Shaping an antibody against beta-L-arabinobiosidase

How does an antibody hold a surface that water already suits well? This site on beta-L-arabinobiosidase (HypBA2) from Bifidobacterium longum subsp. longum spans strands and loops rich in polar and charged groups. Covering them strips away water, and new interactions must repay that cost.

The target sequence is: TNVDSASKSTTNVAKDADVTGTTYAEKDTNYPAKNAVDGKTVMESFWGTKGSENKTDTLNIKFKDGKQKIDDIRLYFYQSSSSQTISGYAEPANYKLEYQKDDGTWAPIADQVRTPNYAGANYNRIQFTPVETTTIRVTFTPQAGMAVGVKEIEAYNT

The starting antibody Fv is: VH: QVQLVQSGAEVKKPGASVKVSCKAFGYTFTGHALHWVRQAPGQGLEWVGWINPNSGDTNYAQKFQGRVTMTRDTSISTAYMELSRLRSDDTAVYYCARVRWGYDAFDIWGQGTMVTVSS VL: DIQMTQSPSSVSASVGDRVTIACRASQSISSYLNWYQQRPGKAPQLLIYAASSLQSGVPSRFSGSGSGTDFTLTINSLQPEDFATYYCQQSYYTPWTFGGGTKLEIK

Predicted starting complex, target first:
């Protein structure tokens, strides 16, 4: 490849991204899509799909600084428990990661190493062969009868 | 057609246990949360708890914690609720109910299982 | 736990009447309020979800409104098949809780 080490960064390029195009963004005004990119992983700041009639929902992340090289995505899910006041949220049954190519079409992010290799209850790290893109999207399939809450999505060039 | 079919009526003595089954037809069993709700004769509806049929995770109303166990067998699309140390005030119709896709509401209910606890 | 208070507990009405049933939550539940109809000897059936959304197959004479703590079910032009007990239910916080019911009787 011709991507060099000078483009490596500890900067989360997804922070404050444009989330326009998210399939269920604002129906419940308490948990809007912008909460997934606000840099906070606390329990009350998440994008929530509770109330969505969609079988899957897609979080769309357009980087504010344009095209970025990334190789590392981190996903933080919100989940309800017997001690929580907000019901109906669990980590998804699965998620699919895609990036937008220069011609505007979408491709899967290939060669993923997921830690854990299922949708983990809170923290998930996904490492992959670097891609250069302006936009990523993540499509979530919820668990039966549950909604998906995303506390944060981060993207890095490590 | 989409339906939930429950096991038949039960008569039990105080101190016994009861296990009610709920078999799903016509939809993907693991795609919808399943809840249990009871109704004492002439009374309103009371939430007992729920199970995630995909993961097996459960959540019980505090009143039933320690006495209720909810399980499922995904190979036969069947959920179970077991209530132990029965008392006369557990006499009720027990319903299983499916959570609607896209919103937390019960769109399909089983026909109910009468559990009578008498000495 | 969230207490759901229904009023009235019973109502007598005639075919063709307009009937209104109220439901109040002890704290805000946003619009996570559902309404069920239960005919004698039958399981409950979903009428309205998300405070105002009509479940598929439910006649348009049923409507729901409200958000926060105060909710209303309205039946416009009561029909003979509508004589039943009606329950509200919140699904915002576990345990999910029901109102005490409103029995609608023929006058």
């Amino acid at each position: 490849t011709n991507v060099d080490s000078a483009s490596k960064s500890t900067t989360n390029v997804a922070k404050d991204a444009d989330v326009t195009g998210t399939t269920y963004a604002e129906k419940d005004t308490n948990y809007p899509a912008k909460n997934a990119v606000d840099g906070k992983t606390v329990m009350e700041s998440f994008w929530g799909t509770k109330g969505s009639e969609n079988k899957t929902d897609t979080l769309n992340i357009k980087f504010k600084d344009g095209k970025q090289k990334i190789d590392d995505i981190r996903l933080y899910f919100y989940q309800s428990s017997s001690s929580q006041t907000i019901s109906g949220y669990a980590e998804p049954a699965n998620y699919k990661l895609e990036y937008q190519k220069d011609d505007g079409t979408w491709a899967p992010i290939a060669d993923q190493v997921r830690t854990p290799n299922y949708a983990g209850a809170n923290y998930n790290r996904i490492q992959f062969t670097p891609v250069e893109t302006t936009t990523i999207r993540v499509t979530f399939t919820p668990q039966a009868g549950m909604a998906v809450g995303v506390k944060e999505i981060e993207a890095y060039n490590t | 057609q989409v339906q939930l079919v429950q096991s038949g009526a039960e008569v039990k003595k105080p101190g016994a246990s009861v296990k009610v089954s709920c078999k799903a037809f016509g939809y993907t069993f693991t795609g919808h949360a399943l809840h249990w709700v009871r109704q004492a004769p002439g009374q309103g509806l009371e939430w007992v708890g729920w199970i995630n049929p995909n993961s097996g995770d459960t959540n019980y109303a505090q009143k039933f914690q320690g006495r209720v166990t909810m399980t499922r067998d995904t190979s036969i699309s069947t959920a179970y609720m077991e209530l132990s140390r029965l008392r006369s005030d557990d006499t009720a119709v027990y319903y299983c109910a499916r959570v609607r896709w896209g919103y937390d509401a019960f769109d399909i209910w089983g026909q109910g299982t009468m559990v009578t606890v008498s000495s | 736990d969230i207490q759901m208070t229904q009023s009235p507990s019973s109502v007598s009405a005639s075919v063709g009447d307009r009937v209104t049933i109220a439901c109040r939550a002890s704290q805000s539940i946003s619009s996570y309020l559902n309404w069920y109809q239960q005919r004698p000897g039958k399981a409950p059936q979903l009428l309205i979800y998300a405070a105002s959304s009509l479940q598929s197959g439910v006649p348009s004479r049923f409507s729901g409104s409200g958000s926060g703590t105060d909710f209303t079910l309205t039946i416009n032009s009561l029909q003979p098949e509508d004589f039943a007990t009606y329950y509200c239910q919140q699904s915002y916080y576990t345990p999910w809780t029901f109102g005490g019911g409103t029995k609608l009787e023929i006058k």

Nothing here is measured: the structures and the effects on binding all come from computation. The prefixes H: and L: mark the antibody's heavy and light chains, and unprefixed residues belong to the target. Numbering runs sequentially along each chain. Each design is made from the template, meaning the best design so far.

1. The starting antibody has no reliable placement on the target, so its residues have no assignable contacts. Is it a worse binder after L:S53R + L:T94Y + L:W96Y? No, it is predicted to fare equally poorly. An arginine in CDR-L2 and two tyrosines in CDR-L3 leave its position unsettled, and the template stays.

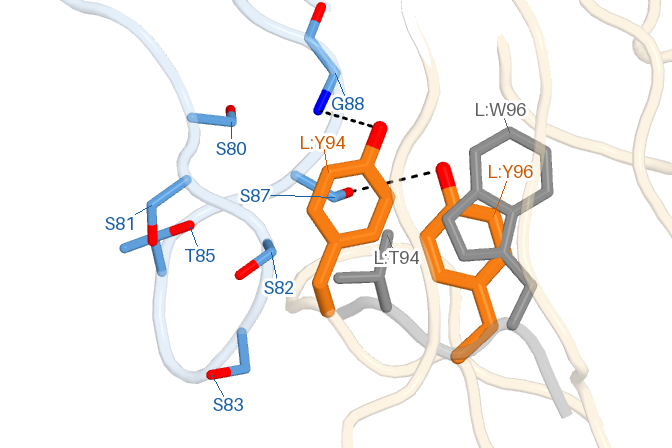
L:T94Y + L:W96Y is shown near Ser80 to Ser83, with old side chains in gray, new ones in orange and target residues in blue. Here and below, any dashes link polar atoms that lie close in one sampled model; a bond that most other predictions lack is treated as absent in the text.

2. Take H:G31Y + H:A33Y, which replaces two small CDR-H1 residues with no known partners. This design and the template bind about equally: true or false? True, the prediction is just as poor. The added aromatic surface yields no dependable placement and is dropped.

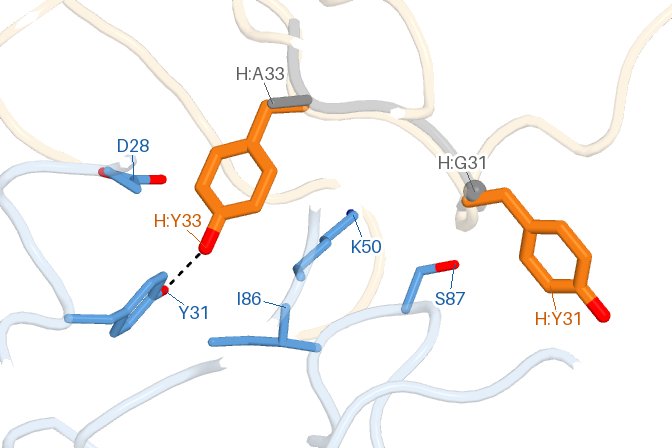
H:G31Y + H:A33Y appears with Asp28, Tyr31, Lys50, Ile86 and Ser87.

3. Might H:N52F, at a CDR-H2 asparagine whose contacts are likewise unknown, make a weaker binder? Not weaker, just equivalent in the prediction. With phenylalanine there is still no trustworthy interface to interpret, so we keep the starting sequence.

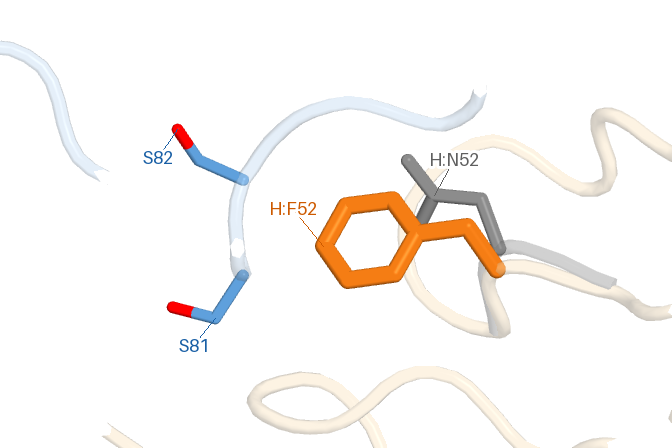
H:N52F appears with Ser81 and Ser82.

4. Would H:R100Y + L:S53R, again at residues without established contacts, strengthen the grip? Yes, predicted binding improves greatly, and this becomes the template. The antibody now has a defined position, yet H:Tyr100 in CDR-H3 makes no lasting contact and L:Arg53 only grazes Ala110. These contacts do not explain so large a gain.

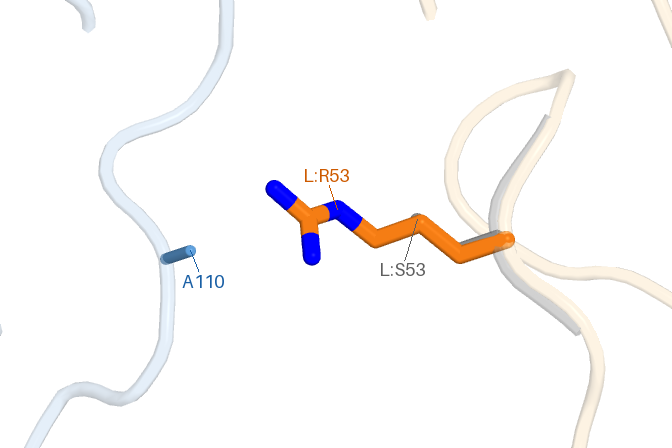
L:S53R appears with Ala110.

5. The backbone of H:Ala33 hydrogen-bonds to Tyr118, H:Tyr100 has no partner, and L:Arg53 brushes Ala110. Is the antibody a worse binder after H:A33W + H:Y100R + L:R53S? Yes, it is predicted to bind far worse, and we discard it. Its placement becomes uncertain again. Undoing the previous gain may be reason enough, so we cannot single out the tryptophan.

6. H:A33Y + H:Y100R + H:D104E + L:R53S alters those same residues plus H:Asp104, which hydrogen-bonds to Asn94 and forms a salt bridge with Lys96. Is it true that binding stays about equal? No, predicted binding improves, and this becomes the template. H:Tyr33 lightly touches Ala93, Asn94 and Asn117, H:Glu104 only grazes Lys96, and the reverted residues have no steady partners. Elsewhere, the H:Thr30 backbone hydrogen-bonds to Asn117, and H:Asn52 to that residue's backbone. These bonds may outweigh the lost salt bridge.

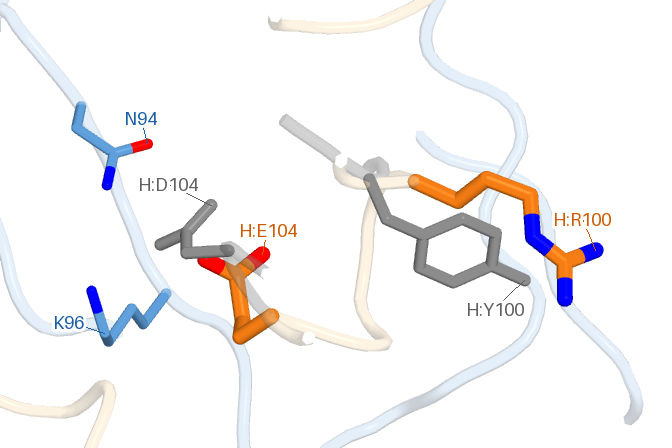
H:Y100R + H:D104E appears with Asn94 and Lys96.

7. H:Asn59 has no regular contact, and H:Glu104 just reaches Lys96. Could you tell me whether H:N59Y + H:E104D makes a weaker binder? It does, a far weaker one by prediction, so the template stands. No reliable placement remains. Since design 4 sits on the target with H:Asp104, aspartate is evidently tolerable in some settings, and the cause here is unresolved.

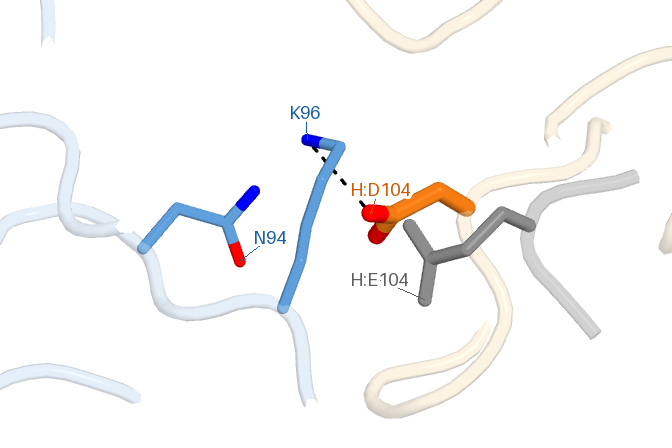
H:E104D appears with Asn94 and Lys96.

8. L:Tyr92 rests against Lys96, H:Glu104 skims the same lysine, and L:Gln27 has no stable partner. Would H:E104D + L:Q27E + L:Y92W tighten the hold? Yes, the predicted gain is large, and all three carry forward. H:Asp104 regains its salt bridge with Lys96, and L:Glu27 forms one with Lys55. L:Trp92 covers Lys96, Glu98 and Thr139, while neighboring L:Tyr93 settles against Lys55 and Thr56. Charge pairing and a broader ring along the lysine's hydrocarbon stem probably both help, though their shares cannot be separated.

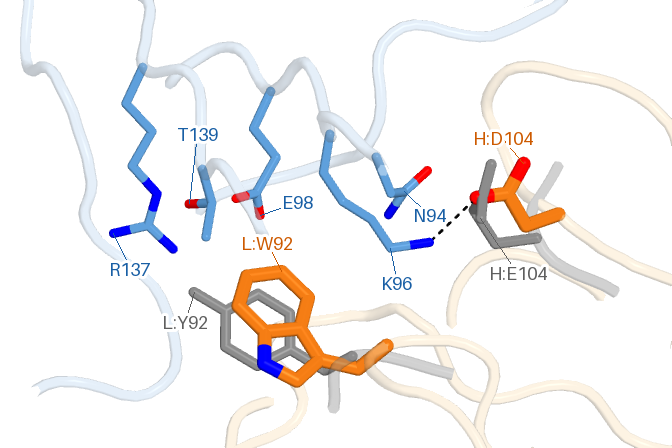
H:E104D + L:Y92W appears with Asn94, Lys96, Glu98, Arg137 and Thr139.

9. H:Val99 makes no persistent contact, while L:Glu27 pairs with Lys55 and L:Trp92 covers Lys96, Glu98 and Thr139. Is binding worse after H:V99L + L:E27Q + L:W92Y? Yes, it is predicted to be far worse, and we keep the template. The antibody loses its defined position. Removing the salt bridge and the broad ring is a likely cause, although the leucine may contribute.

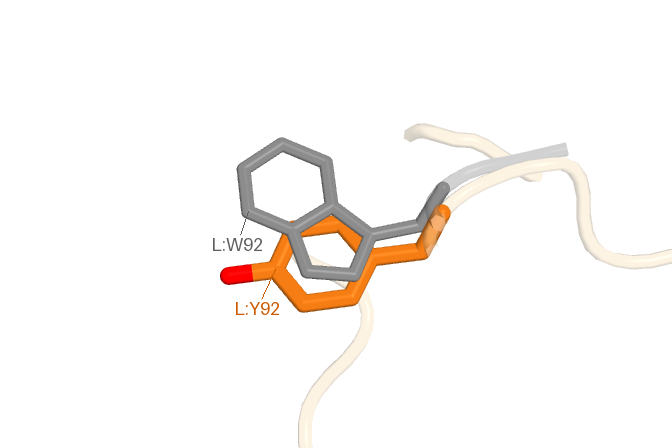
L:W92Y is shown with the old binder laid onto the new pose.

10. Consider H:N52W + H:G102P + L:E27D + L:Y93W. H:Asn52 brushes Asn117 and Tyr118, and H:Gly102 brushes Pro108, Ile109 and Gln112. L:Glu27 pairs with Lys55, and L:Tyr93 lies against Lys55, Thr56 and Thr141. Binding stays about level: true or false? False, it is predicted to fall steeply, and the design is dropped. No convincing complex forms. Proline may distort CDR-H3, or the tryptophans may crowd the interface, but neither possibility is isolated.

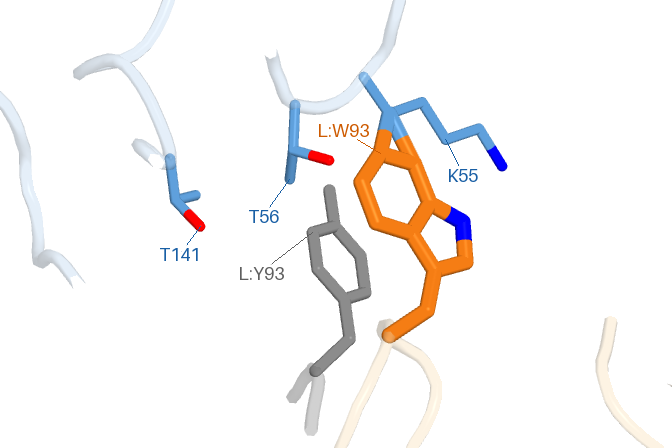
L:Y93W appears with Lys55, Thr56 and Thr141.

11. H:Asn52 and H:Gly102 still make those glancing contacts, and L:Tyr93 still lies on Lys55, Thr56 and Thr141. Might H:N52Q + H:G102S + L:Y93D weaken binding? Yes, slightly, in the prediction, so the template stays. The antibody shifts: H:Gln52 hydrogen-bonds to Asn117, H:Ser102 has no steady partner, and L:Asp93 pairs with Lys96. H:Trp101 leaves Arg114 and gains Pro108, Ile109 and Ala110. However, H:Asp104 loses its bridge to Lys96 and H:Thr30 its bond to Asn117, so the new interactions seem mostly to replace old ones.

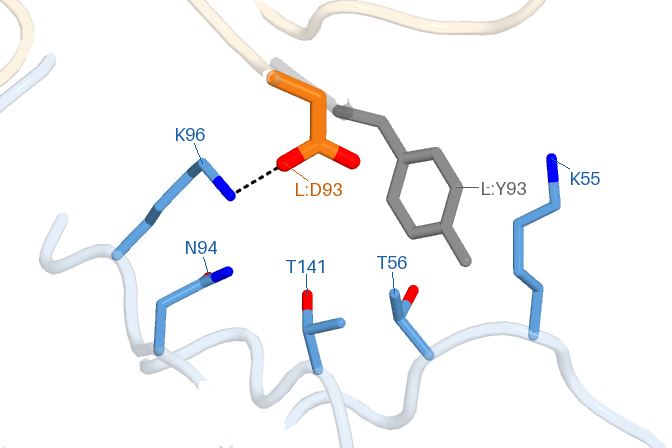
L:Y93D appears with Lys55, Thr56, Asn94, Lys96 and Thr141.

12. H:Tyr33 grazes Asn117 and Tyr118, while L:Ser53 and L:Thr94 have no consistent contacts. Would H:Y33A + L:S53R + L:T94Y strengthen the grip? No, the modelled grip weakens, and the template is unchanged. H:Ala33 brushes Tyr118, L:Arg53 brushes Ala110, and L:Tyr94 rests on Thr141. H:Asn52 and H:Asn54 close against Tyr118, and the backbone bond to Asn117 passes from H:Thr30 to H:Gly31. H:Trp101 loses Gln112 and Arg114, a loss that the new contacts perhaps fail to repay.

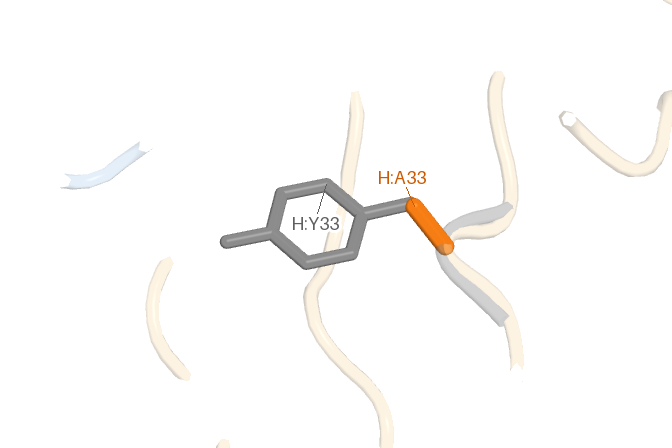
H:Y33A is shown with the old binder laid onto the new pose.

13. H:Ala105 has no steady partner, whereas L:Glu27 holds Lys55 and L:Trp92 spans Lys96, Glu98 and Thr139. Is the antibody a worse binder after H:A105S + L:E27Q + L:W92Y? Yes, far worse by prediction, and we set it aside. As in design 9, its placement becomes unreliable. The same light-chain reversions accompany different heavy-chain mutations in the two designs, which points to the shared pair without telling us which member matters more.

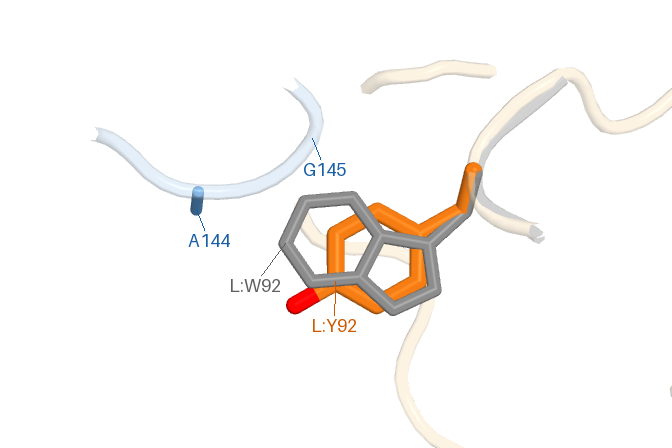
L:W92Y appears with Ala144 and Gly145.

14. Now take H:Y33A + H:D57N + L:S53R + L:T94Y + L:W96Y. H:Tyr33 lightly touches Asn117 and Tyr118, and the other outgoing residues make no lasting contact. Is it true that design and template bind about equally? Not quite: the design is predicted to bind slightly better and becomes the template. L:Tyr96 hydrogen-bonds to Lys96, and L:Tyr94 lies against Asn94 and Thr141. L:Arg53 bonds to the Pro108 backbone and rests on Ala110, while H:Ala33 and H:Asn57 lack steady partners. H:Tyr103 and L:Ser31 gain contact with Pro108, the former also bonding to the Asp111 backbone, though H:Trp101 again loses Gln112 and Arg114. Only H:D57N + L:W96Y separates this from design 12, and the new bond to Lys96 is a plausible part of that pair's benefit.

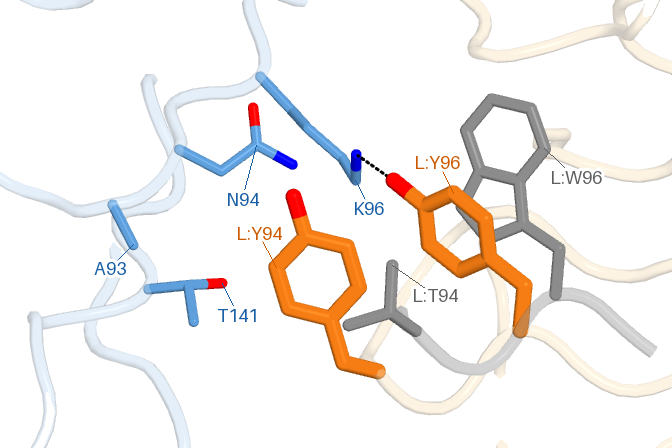
L:T94Y + L:W96Y appears with Ala93, Asn94, Lys96 and Thr141.

15. H:Ala33 has no regular partner, and L:Tyr93 covers Lys55, Thr56 and Thr141. Can you say whether H:A33S + L:Y93T makes a weaker binder? Not weaker, just about equivalent as computed, so the template stays. H:Ser33 grazes Tyr118, and L:Thr93 only skims Lys55 and Thr56. New hydrogen bonds, from H:Asn57 to Gln143 and from the L:Tyr94 backbone to Lys55, may compensate for the missing ring.

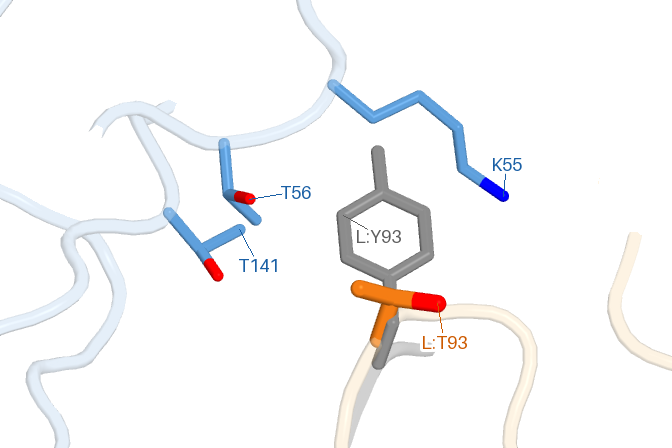
L:Y93T appears with Lys55, Thr56 and Thr141.

16. L:Tyr32 lies across Lys96, Glu98 and Pro108 and hydrogen-bonds to the Leu97 backbone. L:Trp92 covers Lys96 and Thr139, L:Tyr93 covers Lys55, Thr56 and Thr141, and H:Gly102 brushes Gln112 and Arg114. Would H:G102H + L:Y32Q + L:W92Q + L:Y93E improve the hold? No, the predicted hold weakens sharply, and the design is dropped. No dependable placement survives. Flexible polar side chains probably cannot replace three broad rings, and histidine may also fit poorly where glycine sits.

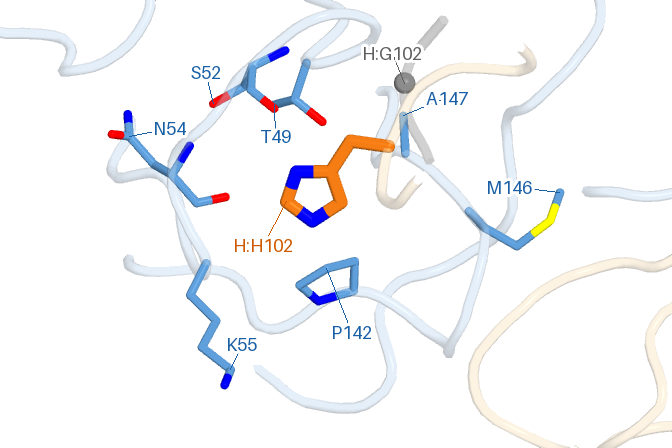
H:G102H appears with Thr49, Ser52, Asn54, Lys55, Pro142 and Met146.

17. H:Asn52 rests on Tyr118, H:Arg100 grazes Asp111, and L:Tyr93 meets Lys55, Thr56 and Thr141. Is binding worse after H:N52Y + H:R100Y + L:Y93T? Probably, though the prediction leaves some doubt, and we keep the template. H:Tyr52 stays against Tyr118, H:Tyr100 brushes Gln112, and L:Thr93 skims Lys55 and Thr56. Lys55 gains a salt bridge with L:Asp1 and a bond to the L:Tyr94 backbone. These contacts offer no clear reason for a decline.

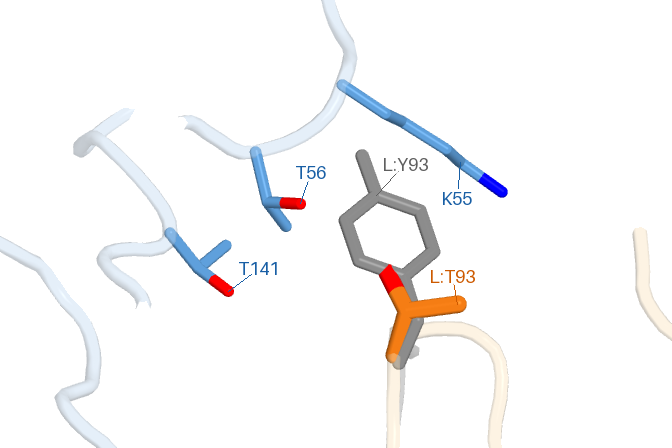
L:Y93T is drawn with Lys55, Thr56 and Thr141.

18. H:Asn54 lies against Tyr118, H:Tyr103 rests on Pro108 and bonds to the Asp111 backbone, and L:Trp92 covers Lys96 and Thr139. H:N54I + H:Y103L + L:W92E leaves binding about equal: true or false? False, predicted binding is far worse, and the template stands. H:Ile54 and H:Leu103 preserve their packing, but leucine has no hydroxyl for the hydrogen bond. L:Glu92 puts a negative charge beside Glu98, and L:Tyr93 loses Lys55 and Thr56. Repulsion and lost contacts likely outweigh a new bond from H:Asn57 to Gln143.

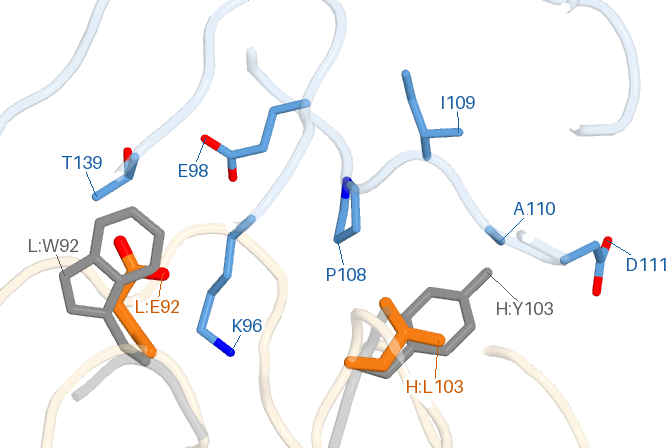
H:Y103L + L:W92E appears with Lys96, Glu98, Pro108, Asp111 and Thr139.

19. H:Ala33 has no steady contact, H:Arg100 grazes Asp111, H:Trp101 rests on Asn117, and L:Tyr93 covers Lys55, Thr56 and Thr141. Might H:A33S + H:R100Y + H:W101Y + L:Y93T make a weaker binder? Not weaker; it is predicted to be stronger, in fact, and becomes the template. H:Tyr101 lies against both Asn117 and Tyr118, and H:Asn57 bonds to Gln143. H:Ser33 and H:Tyr100 have no lasting partners, and L:Thr93 just reaches Thr56. Design 15 is roughly neutral, so the gain appears to come from adding H:R100Y + H:W101Y, perhaps through the extra contact with Tyr118.

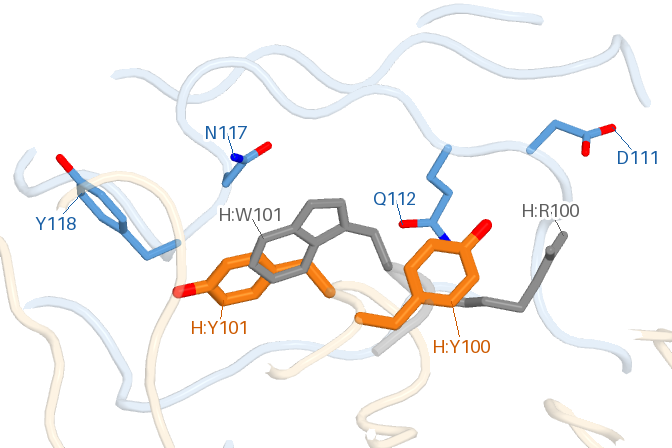
H:R100Y + H:W101Y appears with Asp111, Gln112, Asn117 and Tyr118.

Design 19 is the best overall, with a confidently modelled interface and far better predicted binding than the start. It carries H:A33S + H:D57N + H:R100Y + H:W101Y and L:Q27E + L:S53R + L:Y92W + L:Y93T + L:T94Y + L:W96Y.

Its sequence is: VH: QVQLVQSGAEVKKPGASVKVSCKAFGYTFTGHSLHWVRQAPGQGLEWVGWINPNSGNTNYAQKFQGRVTMTRDTSISTAYMELSRLRSDDTAVYYCARVYYGYDAFDIWGQGTMVTVSS VL: DIQMTQSPSSVSASVGDRVTIACRASESISSYLNWYQQRPGKAPQLLIYAASRLQSGVPSRFSGSGSGTDFTLTINSLQPEDFATYYCQQSWTYPYTFGGGTKLEIK

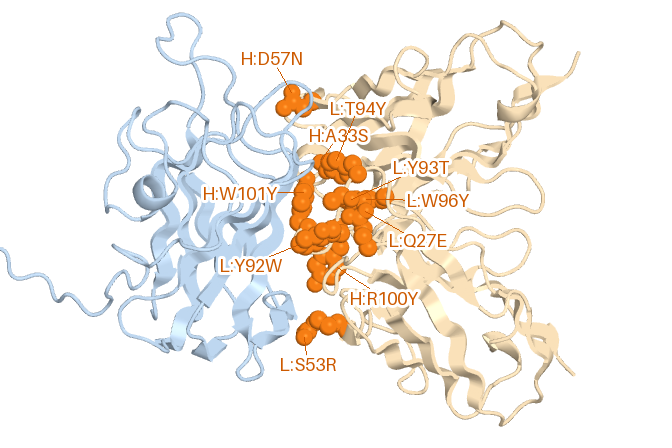
The whole complex shows the target in pale blue and the binder in pale orange, with side chains that differ from the start as orange spheres.

What, then, does this target want? The predictions favor aromatic side chains around Lys96, supported by hydrogen bonds. L:Tyr32 and L:Trp92 lie against that lysine, while the backbones of L:Ser91 and L:Trp92 bond to it. Tyrosine also suits the surrounding patches: L:Tyr94 covers Thr141 and bonds to Asn94, H:Tyr103 covers Pro108 and bonds to the Ile109 and Asp111 backbones, and H:Tyr101 meets Asn117 and Tyr118.

Around those rings, the predictions favor complementary charges and small polar groups. L:Arg53 pairs with Asp111, and Lys55 ends up paired with L:Asp1 rather than L:Glu27. Hydrogen bonds join L:Ser30 to Glu98, H:Asn54 to Tyr118 and H:Asn57 to Gln143. Not every ring is needed, since threonine can stand in for L:Tyr93.

The predictions disfavor an acid in place of L:Trp92 beside Glu98, and the removal of several interface rings together. Designs replacing H:Gly102 or H:Asn52 never improve on their template, although these warnings rest mostly on combined mutations. Judge each mutation in its setting: the three that achieve nothing in design 1 all belong to the design with the best predicted binding.